Engineer: The target is the Bet v I/Major latex protein domain-containing protein from Punica granatum.

Target sequence: MSPALTKRSFFLFPRDRAVKAFVIDEYNLIPKLLPQLINDHYWVDAFDPENYIYKATLIKGGNGTLWEKVDSIVYEVRYVTSGPDKCIVKVAGEYHLKEGITLEEDDIERNHHTNKRFYEIMAAYLVANPITYT

Starting antibody Fv, numbered sequentially along each chain: VH: QVQLQETGGGLVQPGASMKLSCKASGFTISDYNIYWVRQRPGQGLEWVAWISSGNGRTDYNDKVKGRATITRDTSSNTAYLQMSSLTSEDTAVYYCARNIQGLDYWGQGTTVTVSS VL: DIVLTQTPLTLPVSPGQRATISCRASQSVEKEGFNFLQWYQQKPGQPPKLLVYWNDFVFSGVPARFSGSGSGTDFTLTIHPVEPEDFATYFCQQSVRLPLTFGGGTKLEIK

Structure prediction before any mutation:
Amino acid sequence: MSPALTKRSFFLFPRDRAVKAFVIDEYNLIPKLLPQLINDHYWVDAFDPENYIYKATLIKGGNGTLWEKVDSIVYEVRYVTSGPDKCIVKVAGEYHLKEGITLEEDDIERNHHTNKRFYEIMAAYLVANPITYT
Amino acid sequence: QVQLQETGGGLVQPGASMKLSCKASGFTISDYNIYWVRQRPGQGLEWVAWISSGNGRTDYNDKVKGRATITRDTSSNTAYLQMSSLTSEDTAVYYCARNIQGLDYWGQGTTVTVSS
Amino acid sequence: DIVLTQTPLTLPVSPGQRATISCRASQSVEKEGFNFLQWYQQKPGQPPKLLVYWNDFVFSGVPARFSGSGSGTDFTLTIHPVEPEDFATYFCQQSVRLPLTFGGGTKLEIK
């Protein structure tokens, strides 16, 4: 059984700006803002620029107790405009568990918090740097 | 790993000029905003100058505007602060620091003493 | 210019207790839902060290006993529990608009 995570984040900047920063330039931006994630192992499965869908598989992360329980987490991220200067980032995560393992609610909640903090840091960076990725 | 090192401090006479250097290692200097911040003896911290990542836009504290110039040289991975018409009010420890989410890495500082 | 006023100027505490340091801004440091206020620790003869950025984000490697809170113009750094290595001077700093400004500092002293 593959537990799933679904979260929505609302931001006060255009969708295209979010995509430029969070998807297109992610390999430059993550080391600057989130150096603790440099040792994460992931690959991009797909990026669909026409539908604003980004899909990636994370196979190793910094949360040690979670990674004793999961083989991978598959993320699908959809970027939706909610106005000319507003967007919604929808994150769906699917957990692929090790054999015979069940996730605790605390594991899911901690990973939700970590994922939310990731987008908050990235968003605050865009607010702090108003001409970047315009 | 990430380091910043200031040089160029020392004793200078009033009215003289100075040029401070900030050598970066472990990162490319043009990828970050670079700040000069000073601290007078027994006092708080005061922003002096700033150079932006990328396009190199600059700005200065009003107290040094017109007599200060911040620059950088990507080939040597070094930032510079030049100041002229120094007075005793410019006596301080001068730090360079990089910025991305606050001033996350600072050099050890270089002391400038302007004596009459 | 945004003036940052820290209180108290000196804070005596015993190890194991809670320390609460206040920073008040003359103008809001909030922009588009984020508060651009930082906290730094400085020990004599050393450069400042970043503890907290953008109000409540704890910098990588900083112990969990440090936390920031507040919004708009009123901000707090909390240290709980205070450890012997925490006796130092603490500065707040805003980055919402130039000139960047710092608070006058709060010296955390052993009681």

Analyst: All structures and binding effects discussed here are computed, not measured.

Engineer: The first variant swaps F to Y at position 34 of VL, in CDR-L1. The phenylalanine rests against target A123, A124 and V127. What happens?

Analyst: It ranks far worse, and the calculation finds no reliable placement for the antibody. Tyrosine adds only a hydroxyl, which may be hard to accommodate against this nonpolar stretch of helix.

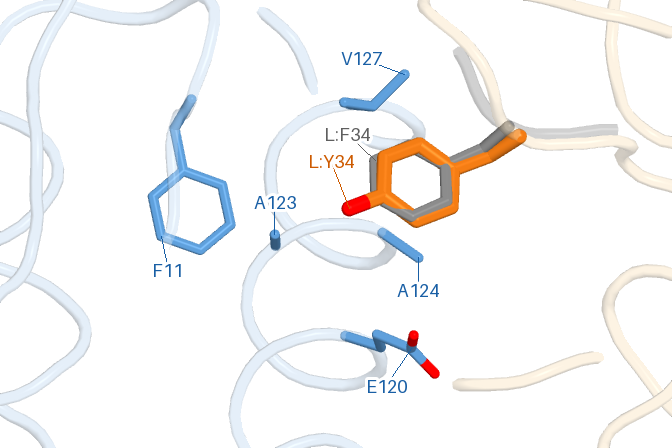
F to Y at VL position 34 near target A123, A124 and V127, with the old side chain gray, the new one orange and target residues blue. Only one of the repeated predictions is pictured each time, with dashes for its possible hydrogen bonds; the description keeps to bonds found in a majority of the models.

Engineer: What about E to Q at position 32 of VL, where the glutamate contacts target V127?

Analyst: That scores below the starting design. The glutamine hydrogen-bonds to the backbone of target F10 and L12, but the antibody shifts. Despite further new bonds from VH N33, VL F34 leaves target A123 and V127, and VH Q101 loses its bond to the target L33 backbone. Those losses probably outweigh the gains.

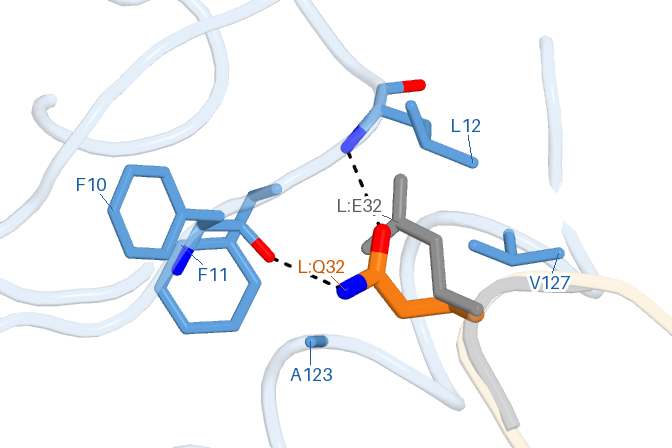
E to Q at VL position 32 near target F10, L12 and V127, with the old binder overlaid on the new pose.

Engineer: In CDR-H1, D31 only grazes target K32. How does D to Q at position 31 of VH fare?

Analyst: It is disfavored, with no dependable model of the complex. Removing a negative charge near that lysine could be the cost.

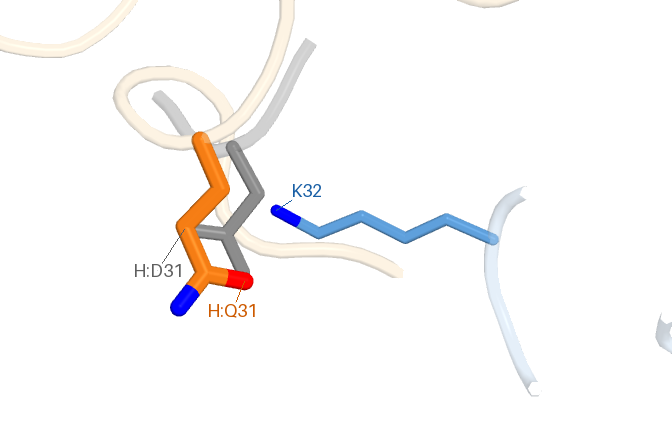
D to Q at VH position 31, beside target K32.

Engineer: And F to N at position 34 of VL, replacing the ring over target A123, A124 and V127?

Analyst: The variant ranks worse. Asparagine reaches only A124, and seems too small and polar to cover the patch.

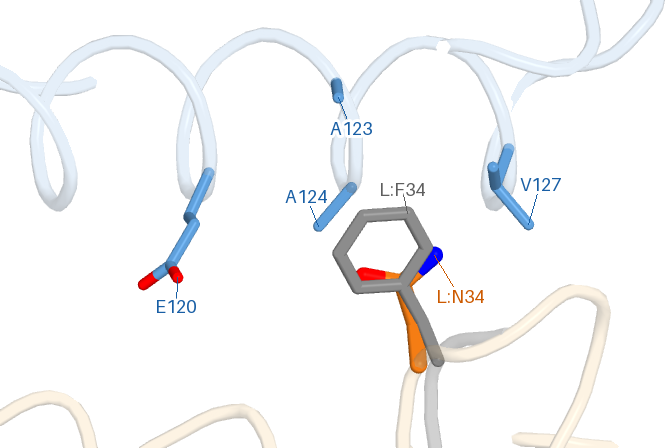
F to N at VL position 34, with target A123, A124 and V127.

Engineer: Next is G to D at position 54 of VH, in CDR-H2. The glycine has no lasting contact with the target.

Analyst: This swap is predicted to be helpful and is carried forward in the best design so far. The aspartate lies against target I131 and hydrogen-bonds to T132. A short polar side chain apparently extends the interface to a loop that glycine leaves unused.

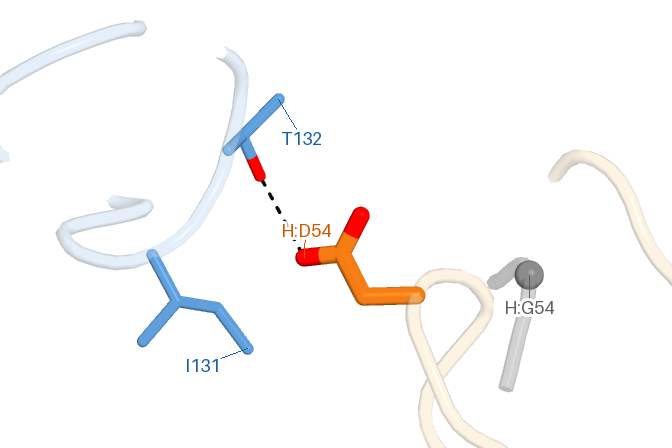
G to D at VH position 54, with target I131 and T132.

Engineer: With that in place, what does E to Q at position 32 of VL do? The glutamate still touches target V127.

Analyst: It scores below the best design so far. The bonds to the target F10 and L12 backbone return, as does the shift. VH Q101 loses its backbone bond, VL F34 leaves target A123, and VH D54 leaves I131. Again the new bonds seem a poor trade.

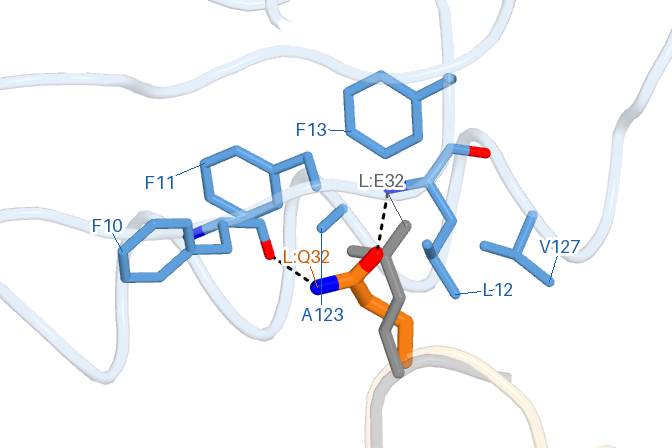
E to Q at VL position 32 near target F10, L12 and V127, with the old binder superimposed on the new pose.

Engineer: VL F36 sits against target V127 and A128. Suppose we swap F to G at position 36.

Analyst: The calculation disfavors it. Glycine makes no persistent contact, the antibody moves, and VL F34 comes away from target A123 and V127. The ring at 36 may help hold its neighbor on the helix.

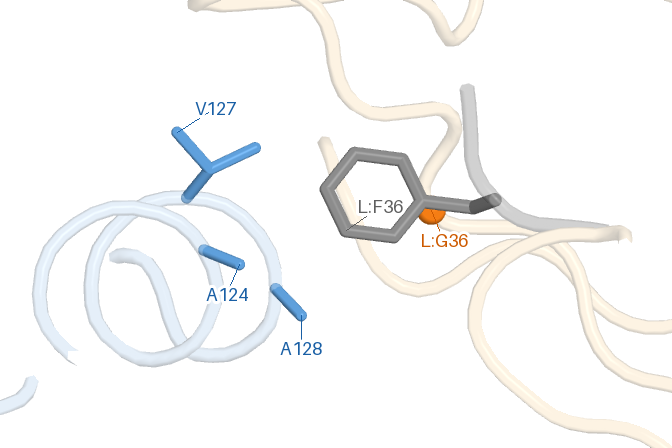
F to G at VL position 36, with target A124, V127 and A128.

Engineer: What about N to L at position 33 of VH? The asparagine just brushes target N129.

Analyst: It ranks far worse. Leucine finds no stable contact, and VH D54 slips off target I131. A branched, nonpolar group may suit this polar spot poorly, though the contacts hardly explain so large a drop.

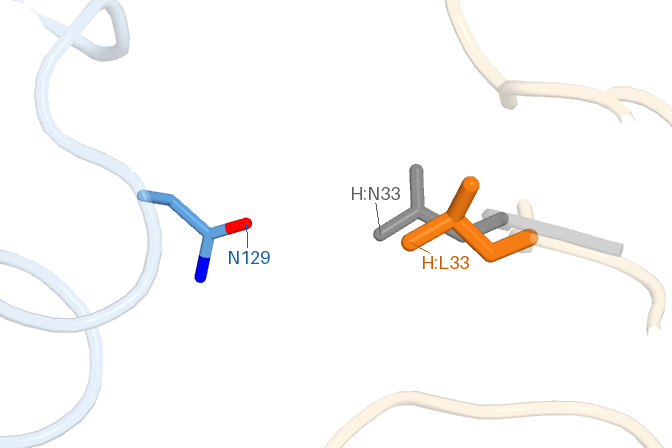
N to L at VH position 33, near target N129.

Engineer: VL F34 now touches target E120 as well as A123, A124 and V127. How about F to L at position 34?

Analyst: That scores far below the best design so far, and the antibody's placement is uncertain. Taken with tyrosine and asparagine, this suggests that hydrophobicity is not enough and the site prefers a flat, unsubstituted ring.

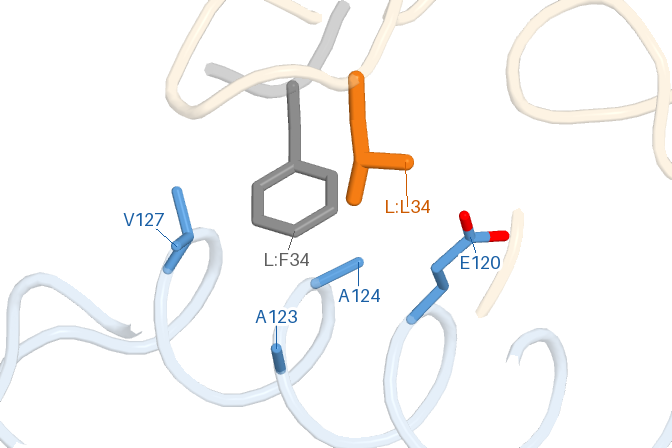
F to L at VL position 34, with target E120, A123, A124 and V127.

Engineer: And F to V at position 36 of VL, replacing the ring against target V127 and A128?

Analyst: It is strongly disfavored. Valine keeps A128 but loses V127, and the antibody shifts, again taking VL F34 off A123 and V127. Both replacements probably lack the needed bulk, but the contacts do not show why valine costs more than glycine.

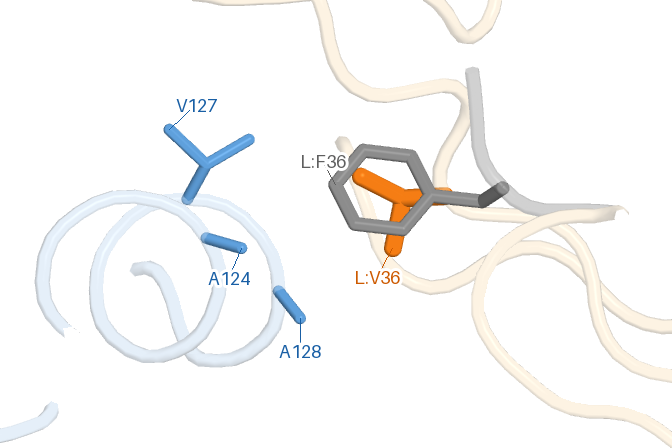
F to V at VL position 36, with target A124, V127 and A128.

Engineer: In CDR-L2, D56 forms a salt bridge and a backbone hydrogen bond with target R117. What does D to S at position 56 of VL do?

Analyst: Here it is predicted to be very harmful. Serine has no lasting hold on the target, and VH D54 loses target I131. Either loss could contribute, and this variant cannot separate them.

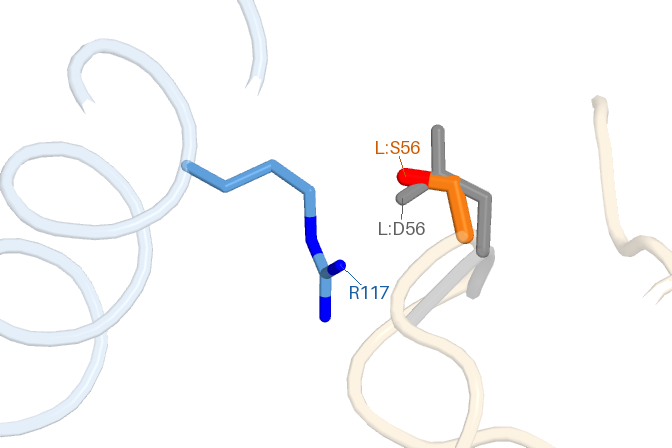
D to S at VL position 56, beside target R117.

Engineer: Next comes S to K at position 53 of VH, where the serine makes no consistent target contact.

Analyst: The calculation favors it, so it joins VH D54 in the best design so far. Lysine hydrogen-bonds to target Y125 and T132, probably because it spans a gap that serine cannot. Nearby, VH D54 settles against T132, VH N55 meets I131, and VH D31 forms a salt bridge with target K32.

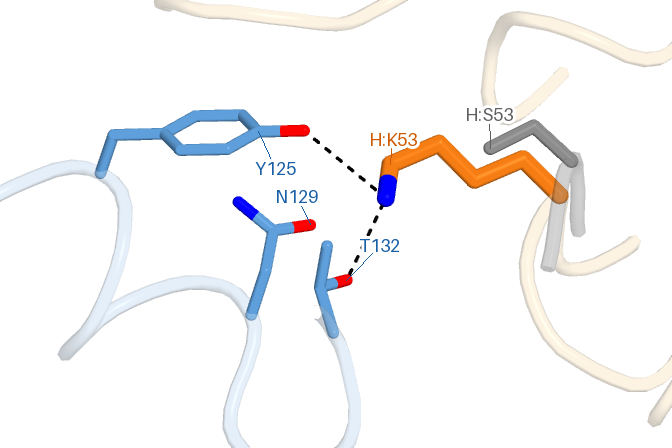
S to K at VH position 53, with target Y125, N129 and T132.

Engineer: On this design, what about D to S at position 56 of VL? The aspartate still pairs with target R117.

Analyst: Now it is predicted to be harmless, scoring about the same, and is not kept. Serine again loses R117, but VH D54 stays on I131. Perhaps the added CDR-H2 contacts make the salt bridge dispensable.

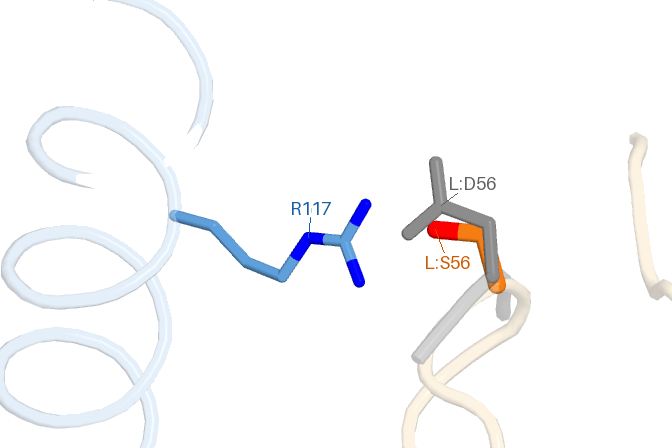
D to S at VL position 56, shown with target R117.

Engineer: And D to Y at position 56 of VL, replacing that same partner of target R117?

Analyst: It ranks about level, so aspartate stays. Tyrosine gives up R117 and only skims target E120. With VH K53 present, this position appears to tolerate small and large side chains.

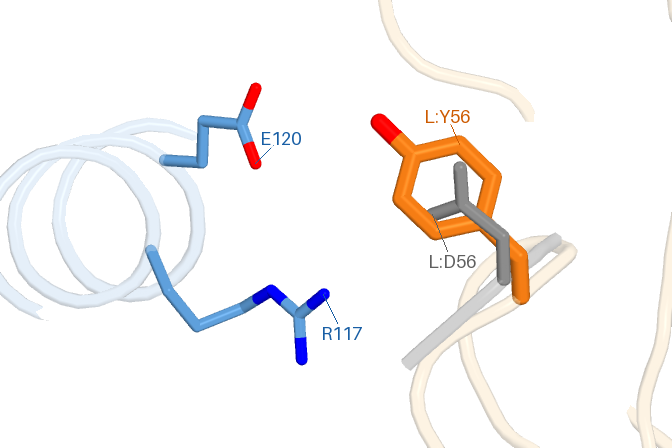
D to Y at VL position 56, with target R117 and E120.

Engineer: In CDR-H3, I100 nestles against target K32, L33 and Y125. How does I to Q at position 100 of VH fare?

Analyst: It scores far below the best design so far. Glutamine still touches K32 and L33 and adds a hydrogen bond to the K32 backbone, but loses Y125, and the VH D31 salt bridge disappears. The new bond probably cannot replace nonpolar packing between the two helices.

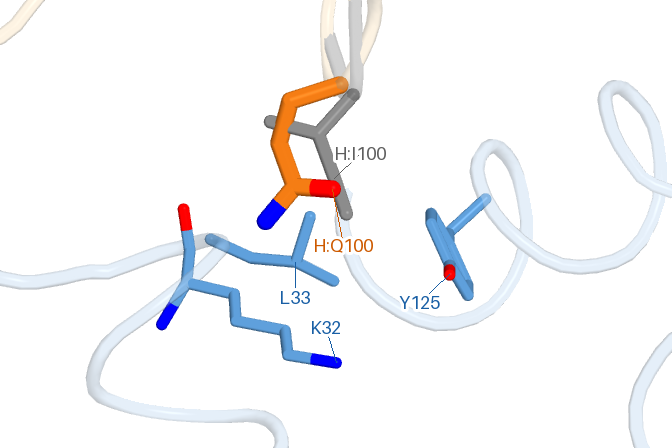
I to Q at VH position 100, with target K32, L33 and Y125.

Engineer: What about Y to T at position 32 of VH? The tyrosine leans on target K32.

Analyst: The ranking is essentially unchanged, and the swap is not kept. Threonine loses that contact. The VH D31 salt bridge, the VH K53 bond to target Y125 and the VH I100 contact with target L33 also go. The contacts do not explain why this costs so little.

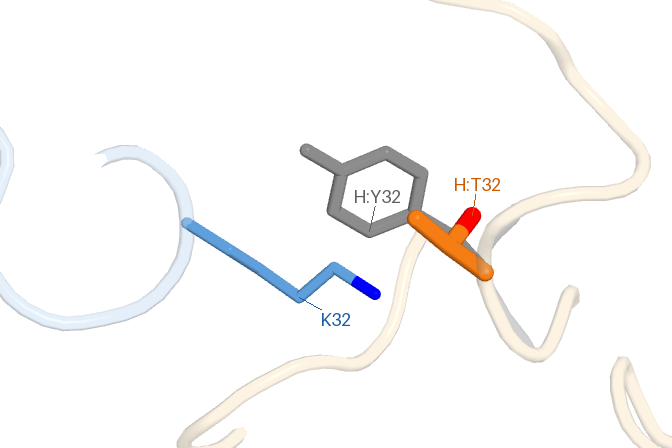
Y to T at VH position 32, beside target K32.

Engineer: Which design comes out best overall?

Analyst: The one with S to K at position 53 and G to D at position 54, both in VH. It ranks far better than the start, and its interface is predicted with confidence.

Final sequence: VH: QVQLQETGGGLVQPGASMKLSCKASGFTISDYNIYWVRQRPGQGLEWVAWISKDNGRTDYNDKVKGRATITRDTSSNTAYLQMSSLTSEDTAVYYCARNIQGLDYWGQGTTVTVSS VL: DIVLTQTPLTLPVSPGQRATISCRASQSVEKEGFNFLQWYQQKPGQPPKLLVYWNDFVFSGVPARFSGSGSGTDFTLTIHPVEPEDFATYFCQQSVRLPLTFGGGTKLEIK

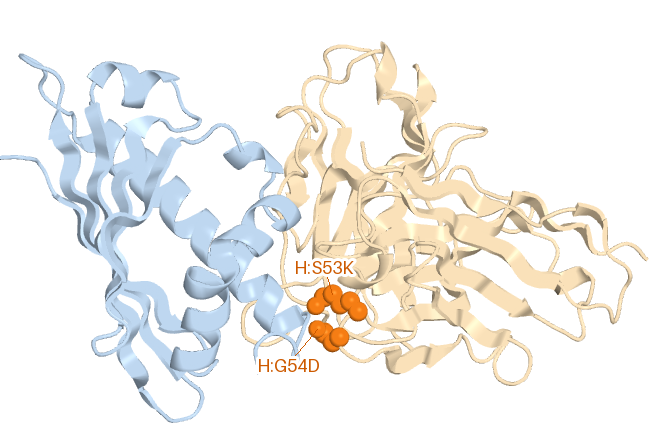
The final complex, with the target pale blue, the binder pale orange and the side chains changed from the start as orange spheres.

Engineer: So what does this target want from a binder?

Analyst: The predictions favor phenylalanines at VL 34 and 36 over the helical patch of target A123, A124, V127 and A128, and nonpolar isoleucine at VH 100 against target K32, L33 and Y125. VL W54 and F57 and VH Q101 also line the modelled interface, though no variant tests them. The gains come from polar reach toward target Y125, I131 and T132, with a long lysine at VH 53 and a short aspartate at VH 54.

The calculation prefers keeping the acidic VH D31 and VL E32 and the small, polar VH N33. VH 32 and VL 56 look more tolerant once VH K53 is present. It disfavors shrinking either CDR-L1 ring, adding a hydroxyl at VL 34, and gaining hydrogen bonds at the expense of nonpolar packing.